The target is a bacterial PIN domain-containing protein.

Target sequence: MRLLISDANVLIDIEEGELVPVLFQLPHRIATPDILFFDELESHHPELPEAGLELLPMSGDLIDEAGRQAAVHSAPSRYDMLALVLAREQECVLLTGDNPLRKLASEQGVEVHGTLWLVEQMIGEMLLSRDAARAAYERMRSRGSRLPWEKAFRRLERL

Starting minibinder: NDDERDERNDERVDDMIERYAFPIYRFLYGPDAADGLTEEEVLEVLRRRYRRLRRRRRRRRRRRRRRSQ

Predicted starting complex, target first:
């Protein structure tokens, strides 16, 4: 059982692929900073906590550190910095597909994975077939998710 | 139901801002923004902000119900 801290976009990708029930069947704790949820996710996805998403509080020092890093690193959003700082403090995986955030997290020693990795976890746990994963990727694409689709389908074929 | 879920989420927000008032305020408005403010002044601003966000959520849900009917 691992703790995974997610940014908003990975959770939105999963929702657009209609994979939320499968996500919370994984043998992982899936969480996001409470501030991030209420500011970026609740208006469109208020049911995520009841579906299994953990909302994690952050200490005042960590919130302030996220603000300081957001002032220095303009490309990731300030809410993404909450997720990075929390994942580093918890020594756990950060889920993001945002390349600037992935780069920064790796430089800070944080293990990073994205939406493709999550879907592949679902297949590896026998919770999702390869055909169902293909259909989920098509739903994500049709609904505006920006993922590396050639890479996604190529990796899916090699499983 | 939606109303019970919204009440739980409203309570979570209230707990969050009461627990972290000054750090959240600085995160949203800048490292010096709370200088000279009391906790109650900060809480008043944050409560107003999150009430506004919750009102937008309720308006969006009402629009969806009208379209589906």
């Amino acid at each position: 059982m691992r703790l995974l801290i997610s940014d908003a976009n990975v959770l939105i990708d999963i929702e657009e692929g209609e994979l939320v029930p499968v996500l919370f069947q994984l043998p992982h704790r899936i969480a996001t900073p409470d501030i991030l949820f209420f500011d970026e996710l609740e208006s469109h996805h208020p049911e995520l906590p009841e579906a299994g998403l953990e909302l994690l509080p952050m200490s005042g020092d960590l919130i302030d550190e996220a603000g300081r890093q957001a002032a220095v690193h303009s490309a990731p959003s300030r809410y993404d910095m909450l997720a990075l700082v929390l994942a580093r403090e918890q020594e756990c995986v950060l889920l993001t597909g945002d390349n600037p955030l992935r780069k920064l997290a790796s430089e800070q020693g944080v293990e990073v994975h994205g939406t493709l990795w999550l879907v592949e976890q679902m297949i590896g746990e026998m919770l999702l077939s390869r055909d169902a994963a293909r259909a989920a990727y098509e739903r994500m694409r049709s609904r505006g998710s920006r993922l590396p689709w050639e890479k996604a389908f190529r990796r899916l074929e090699r499983l | 139901n939606d109303d019970e879920r919204d009440e739980r989420n409203d309570e979570r927000v209230d707990d969050m801002i009461e627990r972290y008032a000054f750090p959240i305020y600085r995160f949203l408005y800048g490292p010096d923004a709370a200088d000279g403010l009391t906790e109650e002044e900060v809480l008043e601003v944050l409560r107003r902000r999150y009430r506004r966000l919750r009102r937008r959520r309720r308006r969006r849900r009402r629009r969806r119900r009208r379209r589906s009917q």

Every structure and outcome here is a computed prediction, with no experiment to confirm it.

The first mutant puts tyrosine in place of the binder's Phe27, phenylalanine in place of Tyr50 and lysine in place of Arg60. Its predicted affinity comes out behind the template, meaning the best design so far, here the starting one. Tyr27 trades contact with the target's Tyr79 for Ala66 and Gly67. Phe50 has no hydroxyl to hydrogen bond with the target's Asp39, and Lys60 loses the bond to its Ser43. Any of the three could contribute.

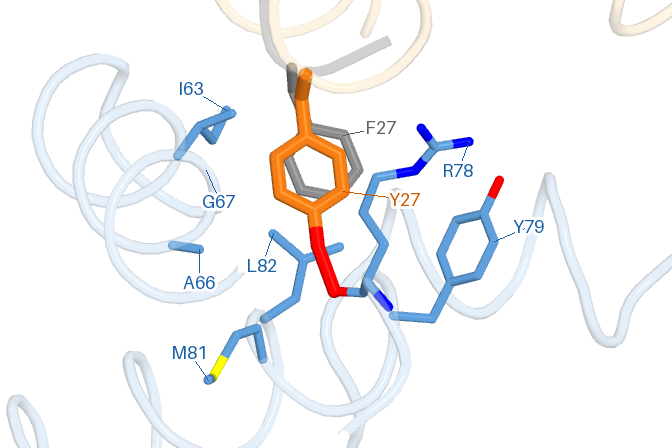
Tyrosine in place of Phe27 near the target's Ile63, Arg78 and Leu82, with the old side chain gray, the new one orange and target residues blue. Only one of the repeated predictions is pictured each time, with dashes for its possible hydrogen bonds; only those that persist from model to model count as bonds in the text.

With leucine in place of Pro23, lysine in place of Arg26 and isoleucine in place of Leu28, all on the second helix, the binder shows a loss in predicted affinity. Leu23 lets go of the target's Ile63, and Ile28 drops a backbone hydrogen bond to its Arg78. Lys26 keeps the positive charge but not the salt bridge to the target's Asp64, perhaps because lysine has less reach.

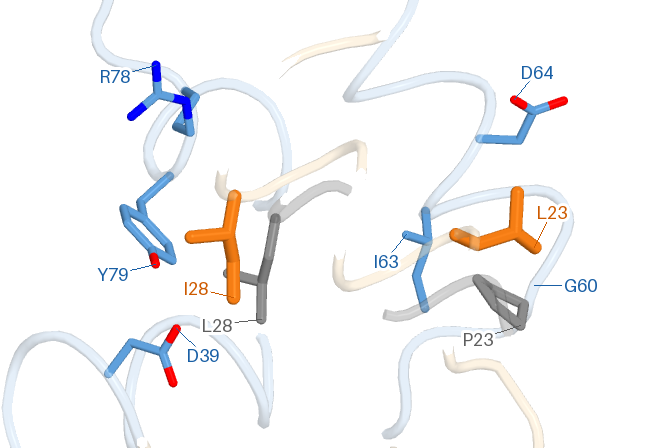
The swaps to Leu23 and Ile28, with the target's Gly60, Ile63, Asp64 and Arg78.

Introducing lysine in place of Arg12 and glutamate in place of both Arg26 and Arg57 severely compromises the modelled affinity. Lys12 still rests on the target's Phe38. The glutamates, however, turn salt bridges with the target's Asp64 and Glu42 into encounters between negative charges, and that repulsion is the likely cost.

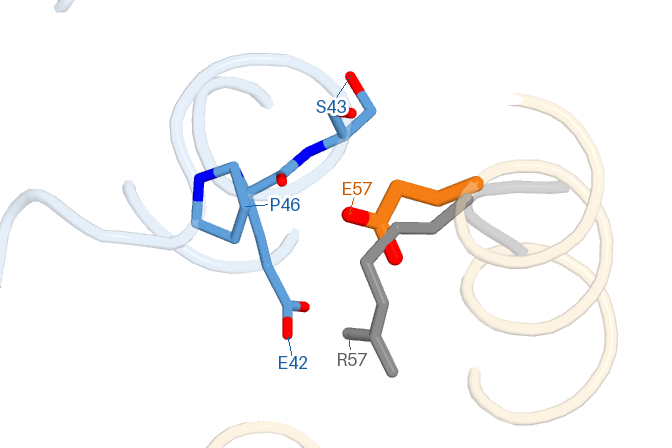
Glutamate in place of Arg57, beside the target's Glu42, Ser43 and Pro46.

A mutant combining lysine in place of Arg26 with tyrosine in place of Phe27 is predicted to fall far behind the template. Lys26 only grazes the target's Asp64. Tyr27 hydrogen bonds to the backbone of the target's Arg78 but again leaves Tyr79. Both swaps look conservative, yet together they disturb a salt bridge and the aromatic packing next door.

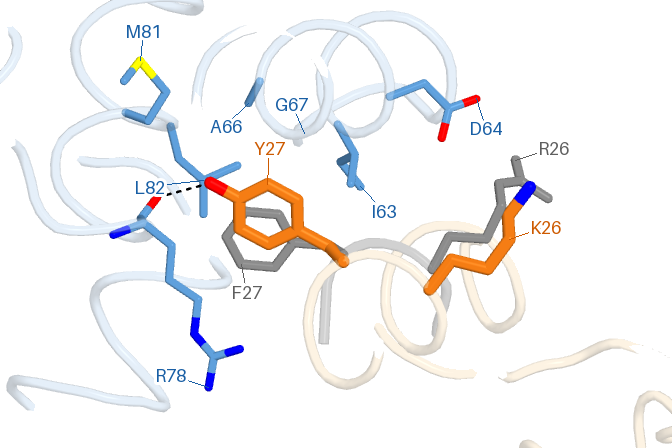
The swaps to Lys26 and Tyr27, with the target's Ile63, Asp64, Arg78 and Leu82.

Lysine in place of Asn9 and phenylalanine in place of Met16, on the first helix, bring a large loss in computed affinity. Lys9 gains a salt bridge to the target's Glu47 but abandons Phe38 and the hydrogen bonds to Glu42 and the Pro46 backbone. Phe16 touches the same target residues as methionine did: Asp34, Ile35 and Phe38. The whole binder shifts, possibly to accommodate the rigid ring or the relocated lysine.

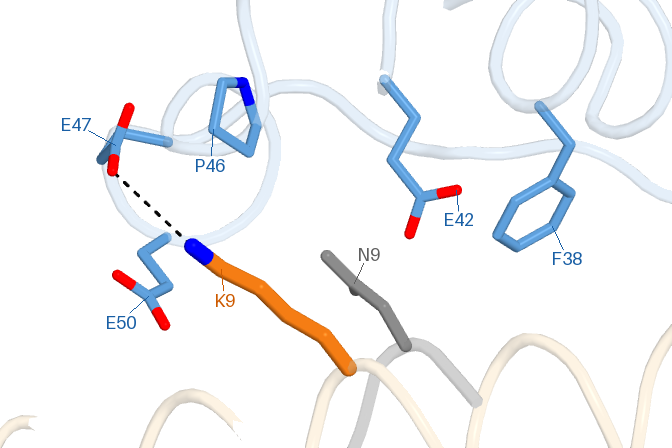
Lysine in place of Asn9, among the target's Phe38, Glu42, Pro46 and Glu47.

Putting isoleucine in place of Tyr20 and tyrosine in place of both Arg26 and Arg61 lowers the expected affinity. Ile20, in the loop after the first helix, keeps the target's Ile63 but loses Met58. Tyr26 gives up the salt bridge to the target's Asp64, and the binder sits differently. New packing between Tyr61 and the target's His44 apparently cannot compensate.

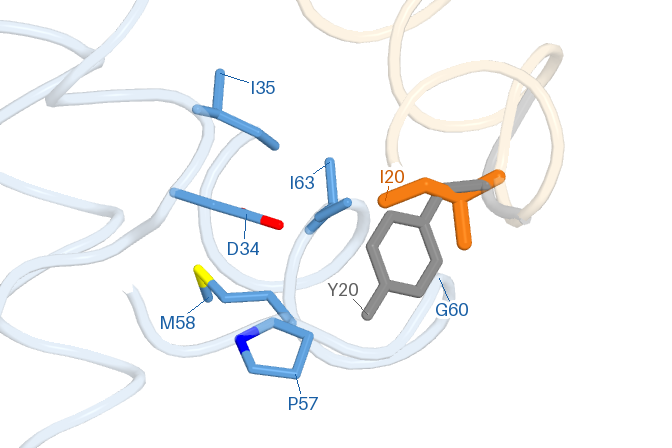
Isoleucine in place of Tyr20, near the target's Met58, Gly60 and Ile63.

With leucine in place of Ile24, methionine in place of Leu28 and tryptophan in place of Tyr50, predicted affinity comes out about even, and the template stays. Leu24 still meets the target's Ile35. Met28 loses the backbone hydrogen bond to the target's Arg78, and Trp50 lies against its Asp39 without bonding. Those bonds may be dispensable, or offset by new links from the binder's Arg19 and Tyr20 to the target's Asp34.

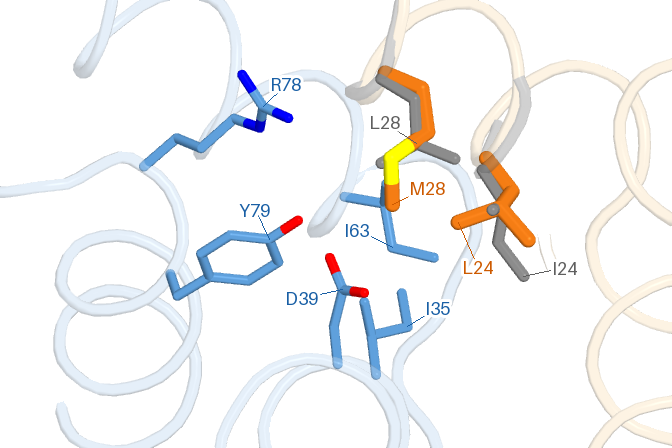
The swaps to Leu24 and Met28, with the target's Ile35, Asp39, Arg78 and Tyr79.

After phenylalanine goes in place of Pro23, valine in place of Phe27 and tyrosine in place of Arg57, the binder suffers a steep loss in predicted affinity. No reliable bound arrangement emerges, so explanations are tentative. Valine is probably too small to span the target's Ile63, Arg78, Tyr79 and Leu82 as Phe27 does. Phe23 may crowd the target's Gly60, and tyrosine cannot form a salt bridge with its Glu42.

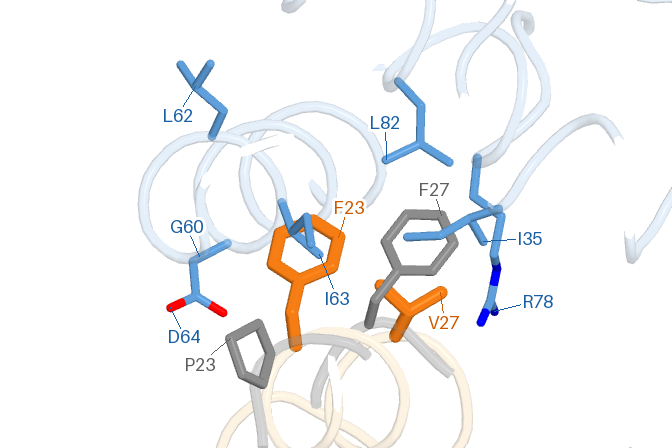
The swaps to Phe23 and Val27, overlaid on the template's pose near the target's Gly60, Ile63 and Leu82.

Glutamate in place of Arg49 and lysine in place of Tyr50 weaken the modelled affinity. Both original residues, on the third helix, hold the target's Asp39, one by a salt bridge and the other by packing and a hydrogen bond. Neither replacement keeps a lasting contact. A positive charge moved one position along seems to be no substitute.

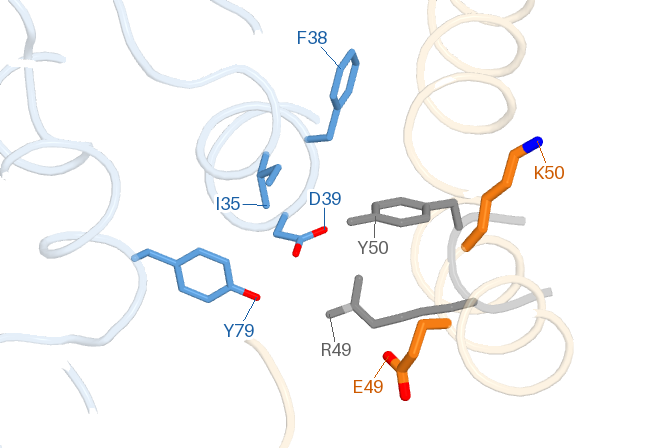
The swaps to Glu49 and Lys50, with the target's Phe38, Asp39 and Tyr79.

The mutant with tyrosine in place of Phe27 and leucine in place of Arg60 trails the template in computed affinity. Leu60 still lies against the target's Ser43 and His44, though without a hydrogen bond. Tyr27 once more bonds to the backbone of the target's Arg78 while losing Tyr79. It recurs in losing mutants with different partners, which suggests that the hydroxyl suits this largely nonpolar patch poorly.

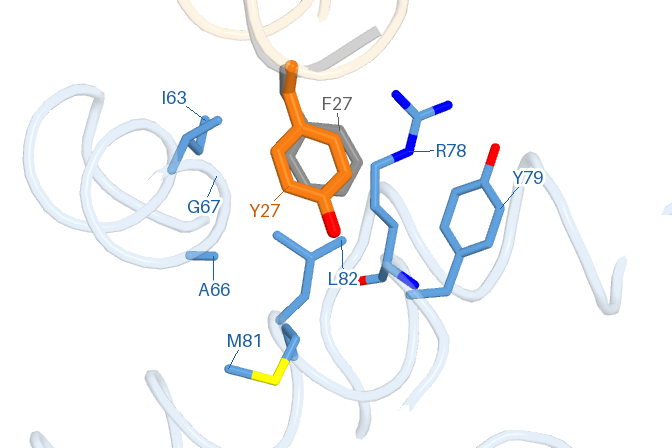
Tyrosine in place of Phe27, among the target's Ala66, Gly67, Arg78 and Tyr79.

With isoleucine in place of Arg5, histidine in place of Leu53 and aspartate in place of Arg60, the binder is predicted to roughly match the template, which is retained. Ile5 covers the same target residues as arginine: Pro46, Glu47 and Glu50. His53 hardly reaches the target, and Asp60 disengages. Arg60 thus looks replaceable, although a new salt bridge from the binder's Arg12 to the target's Glu50 may mask a cost.

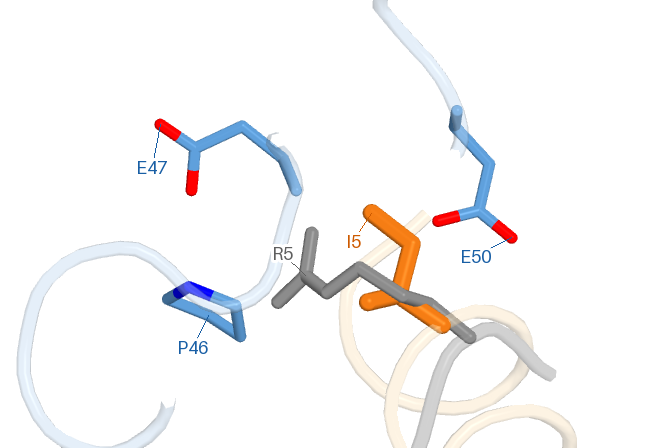
Isoleucine in place of Arg5, beside the target's Pro46, Glu47 and Glu50.

Introducing valine in place of Ile24, aspartate in place of Phe27 and proline in place of Leu28 cuts the expected affinity sharply. The binder has no dependable placement, so there are no new contacts to read. Aspartate would put a charge where a nonpolar ring sat, and proline, lacking a backbone NH, could distort the second helix.

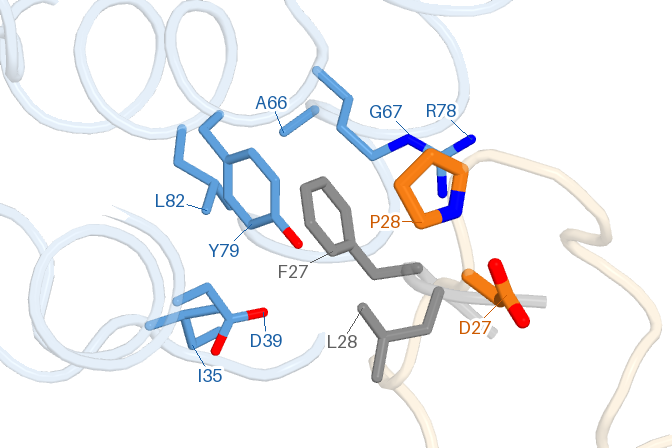
The swaps to Asp27 and Pro28, overlaid on the template's pose near the target's Arg78, Tyr79 and Leu82.

Glutamine in place of Arg5 and leucine in place of Arg60 come out about level in predicted affinity, leaving the template unchanged. Gln5 keeps the target's Pro46 and Glu47 but not Glu50, while Leu60 stays against its Ser43 and His44. Since Leu60 is tolerated here, Tyr27 becomes the likelier cause of the loss when those two were paired.

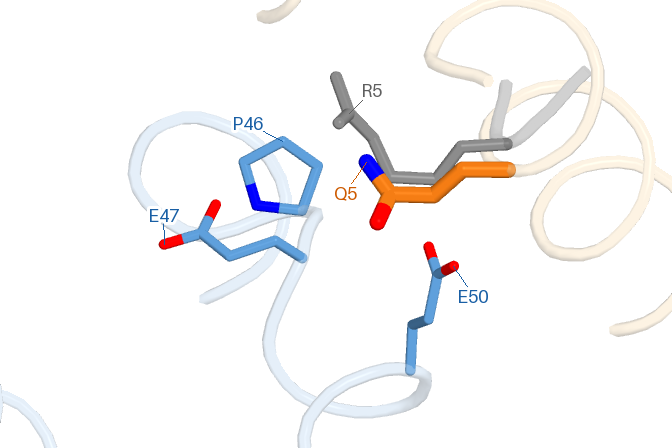
Glutamine in place of Arg5, beside the target's Pro46, Glu47 and Glu50.

With leucine in place of Asn9 and glutamate in place of Tyr20, the binder shows a gain in predicted affinity, and this mutant becomes the template. Leu9 gives up asparagine's hydrogen bonds but keeps against the target's Phe38, a natural partner for a nonpolar side chain. Glu20 holds on to the target's Ile63, exchanges Met58 for Ser59 and hydrogen bonds to the Gly60 backbone. The binder's Arg12 also picks up packing and a hydrogen bond at the target's Leu55. Either swap, or both, could be responsible.

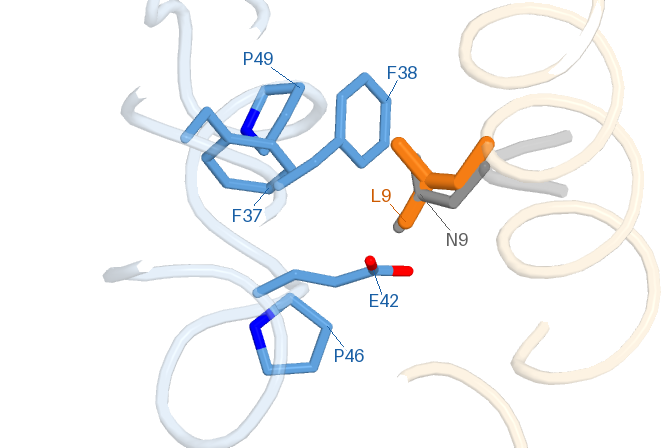
Leucine in place of Asn9, near the target's Phe37, Phe38 and Glu42.

Alanine in place of Pro23, valine in place of Leu28 and alanine in place of Arg56 leave the modelled affinity about the same and are not carried forward. Ala23 preserves proline's contacts with the target's Gly60 and Ile63, which fits a spot suited to small residues. Positions 28 and 56 contribute little contact before or after.

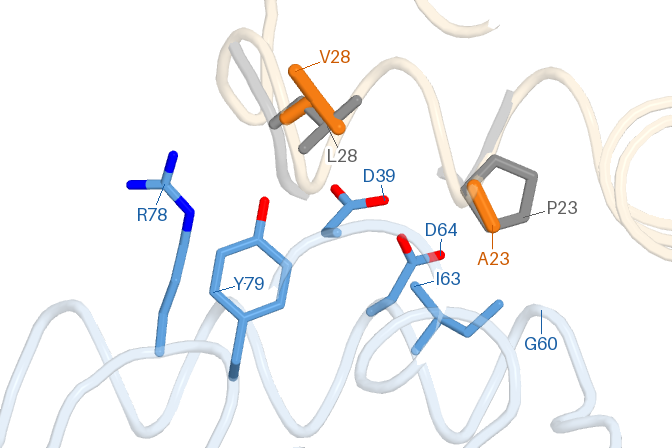
The swaps to Ala23 and Val28, with the target's Asp39, Gly60, Ile63 and Arg78.

The mutant with serine in place of Val13, lysine in place of Leu53 and tyrosine in place of Arg60 comes out ahead in computed affinity and takes over as the template. Ser13 still touches the target's Phe38. Where leucine made only glancing contact, Lys53 lies against the target's Asp39 and hydrogen bonds to its backbone. Tyr60 bonds to the backbone of the target's His44 and extends the packing to Pro46. The binder's Arg61 and Arg64 also gain salt bridges to the target's Glu50 and Glu47. A firmer third helix contact plausibly explains the gain, though no swap is isolated.

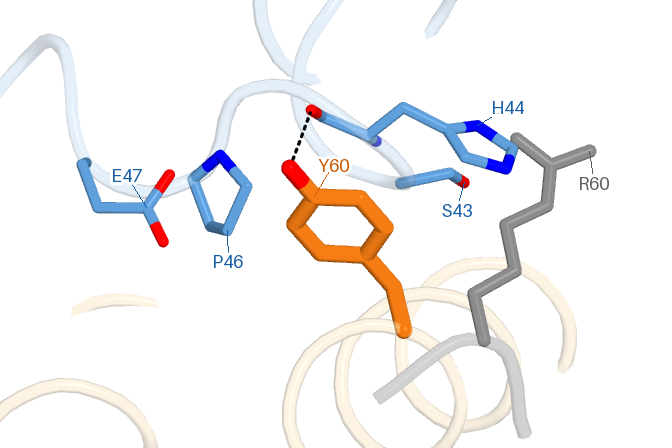
Tyrosine in place of Arg60, beside the target's Ser43, His44 and Pro46.

After methionine goes in place of Arg5 and alanine in place of Arg56, predicted affinity is on a par with the template, which stands. Met5 adds packing on the target's Pro46, but the salt bridges from binder positions 5 and 61 to its Glu50 disappear. Position 56 remains marginal. Packing and charge may be trading evenly here.

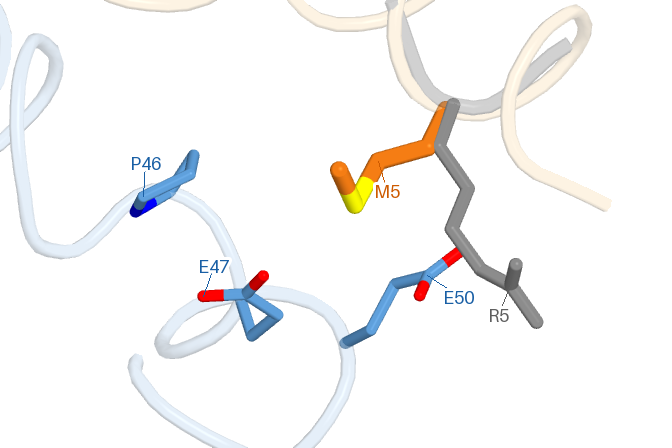
Methionine in place of Arg5, beside the target's Pro46, Glu47 and Glu50.

Introducing methionine in place of Arg5, alanine in place of Pro23 and glutamine in place of Arg54 roughly conserves the expected affinity, so the template is kept. Met5 again trades a salt bridge for the target's Pro46, and Ala23 again fits against its Gly60 and Ile63. Gln54, like the arginine before it, only brushes the target's Glu42.

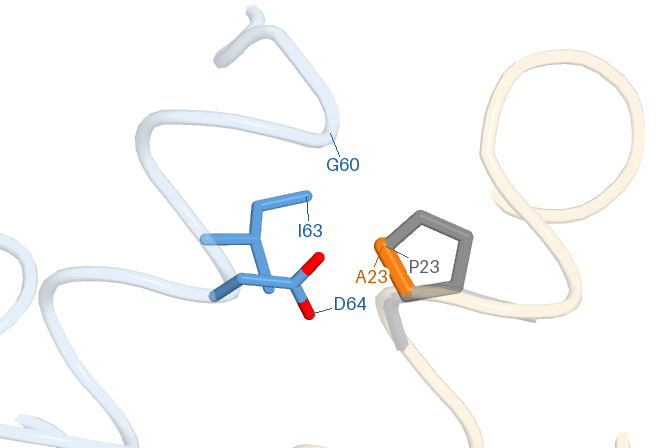
Alanine in place of Pro23, near the target's Gly60, Ile63 and Asp64.

The best design overall carries Leu9, Ser13, Glu20, Lys53 and Tyr60. It is predicted to bind more strongly than the starting binder, with a confidently modelled interface.

Final sequence: NDDERDERLDERSDDMIEREAFPIYRFLYGPDAADGLTEEEVLEVLRRRYRRKRRRRRRYRRRRRRRSQ

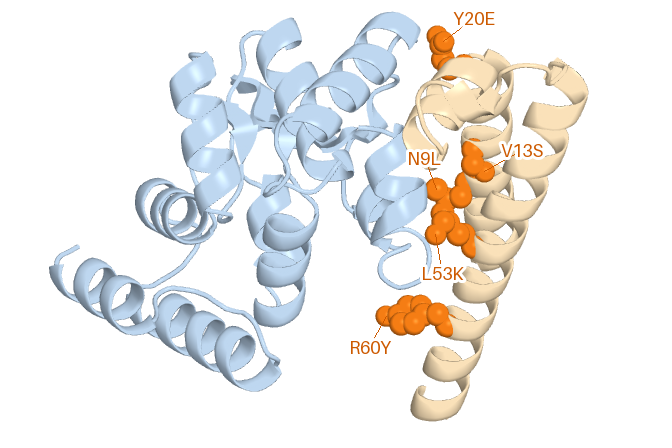
The final complex, with the target pale blue, the binder pale orange and the side chains that differ from the start as orange spheres.

For this target, the predictions favor nonpolar packing supported by well-placed positive charges. The binder's Phe27 sits against the target's Ile63, Arg78, Tyr79 and Leu82, and every mutant replacing it fared worse, even with tyrosine. Position 23 suits a small residue, and position 24 an aliphatic one against the target's Ile35. On the first helix, Leu9, Arg12, Ser13 and Met16 surround the target's Phe38.

The favored charges are arginines at binder positions 26, 49 and 57, facing the target's Asp64, Asp39 and Glu42. Tyr50 and Lys53 reinforce the hold on the target's Asp39, while Tyr60 meets its His44 and Pro46. Glu20, bonded to the target's backbone, shows that an acid can fit in the right place. Binder positions 5, 54 and 56 appear forgiving.

The predictions argue against acids in place of those three arginines, lysine at 26, bulk at 23, and the pairing of Lys9 with Phe16. Because the swaps came in groups, these preferences are inferences from patterns across mutants.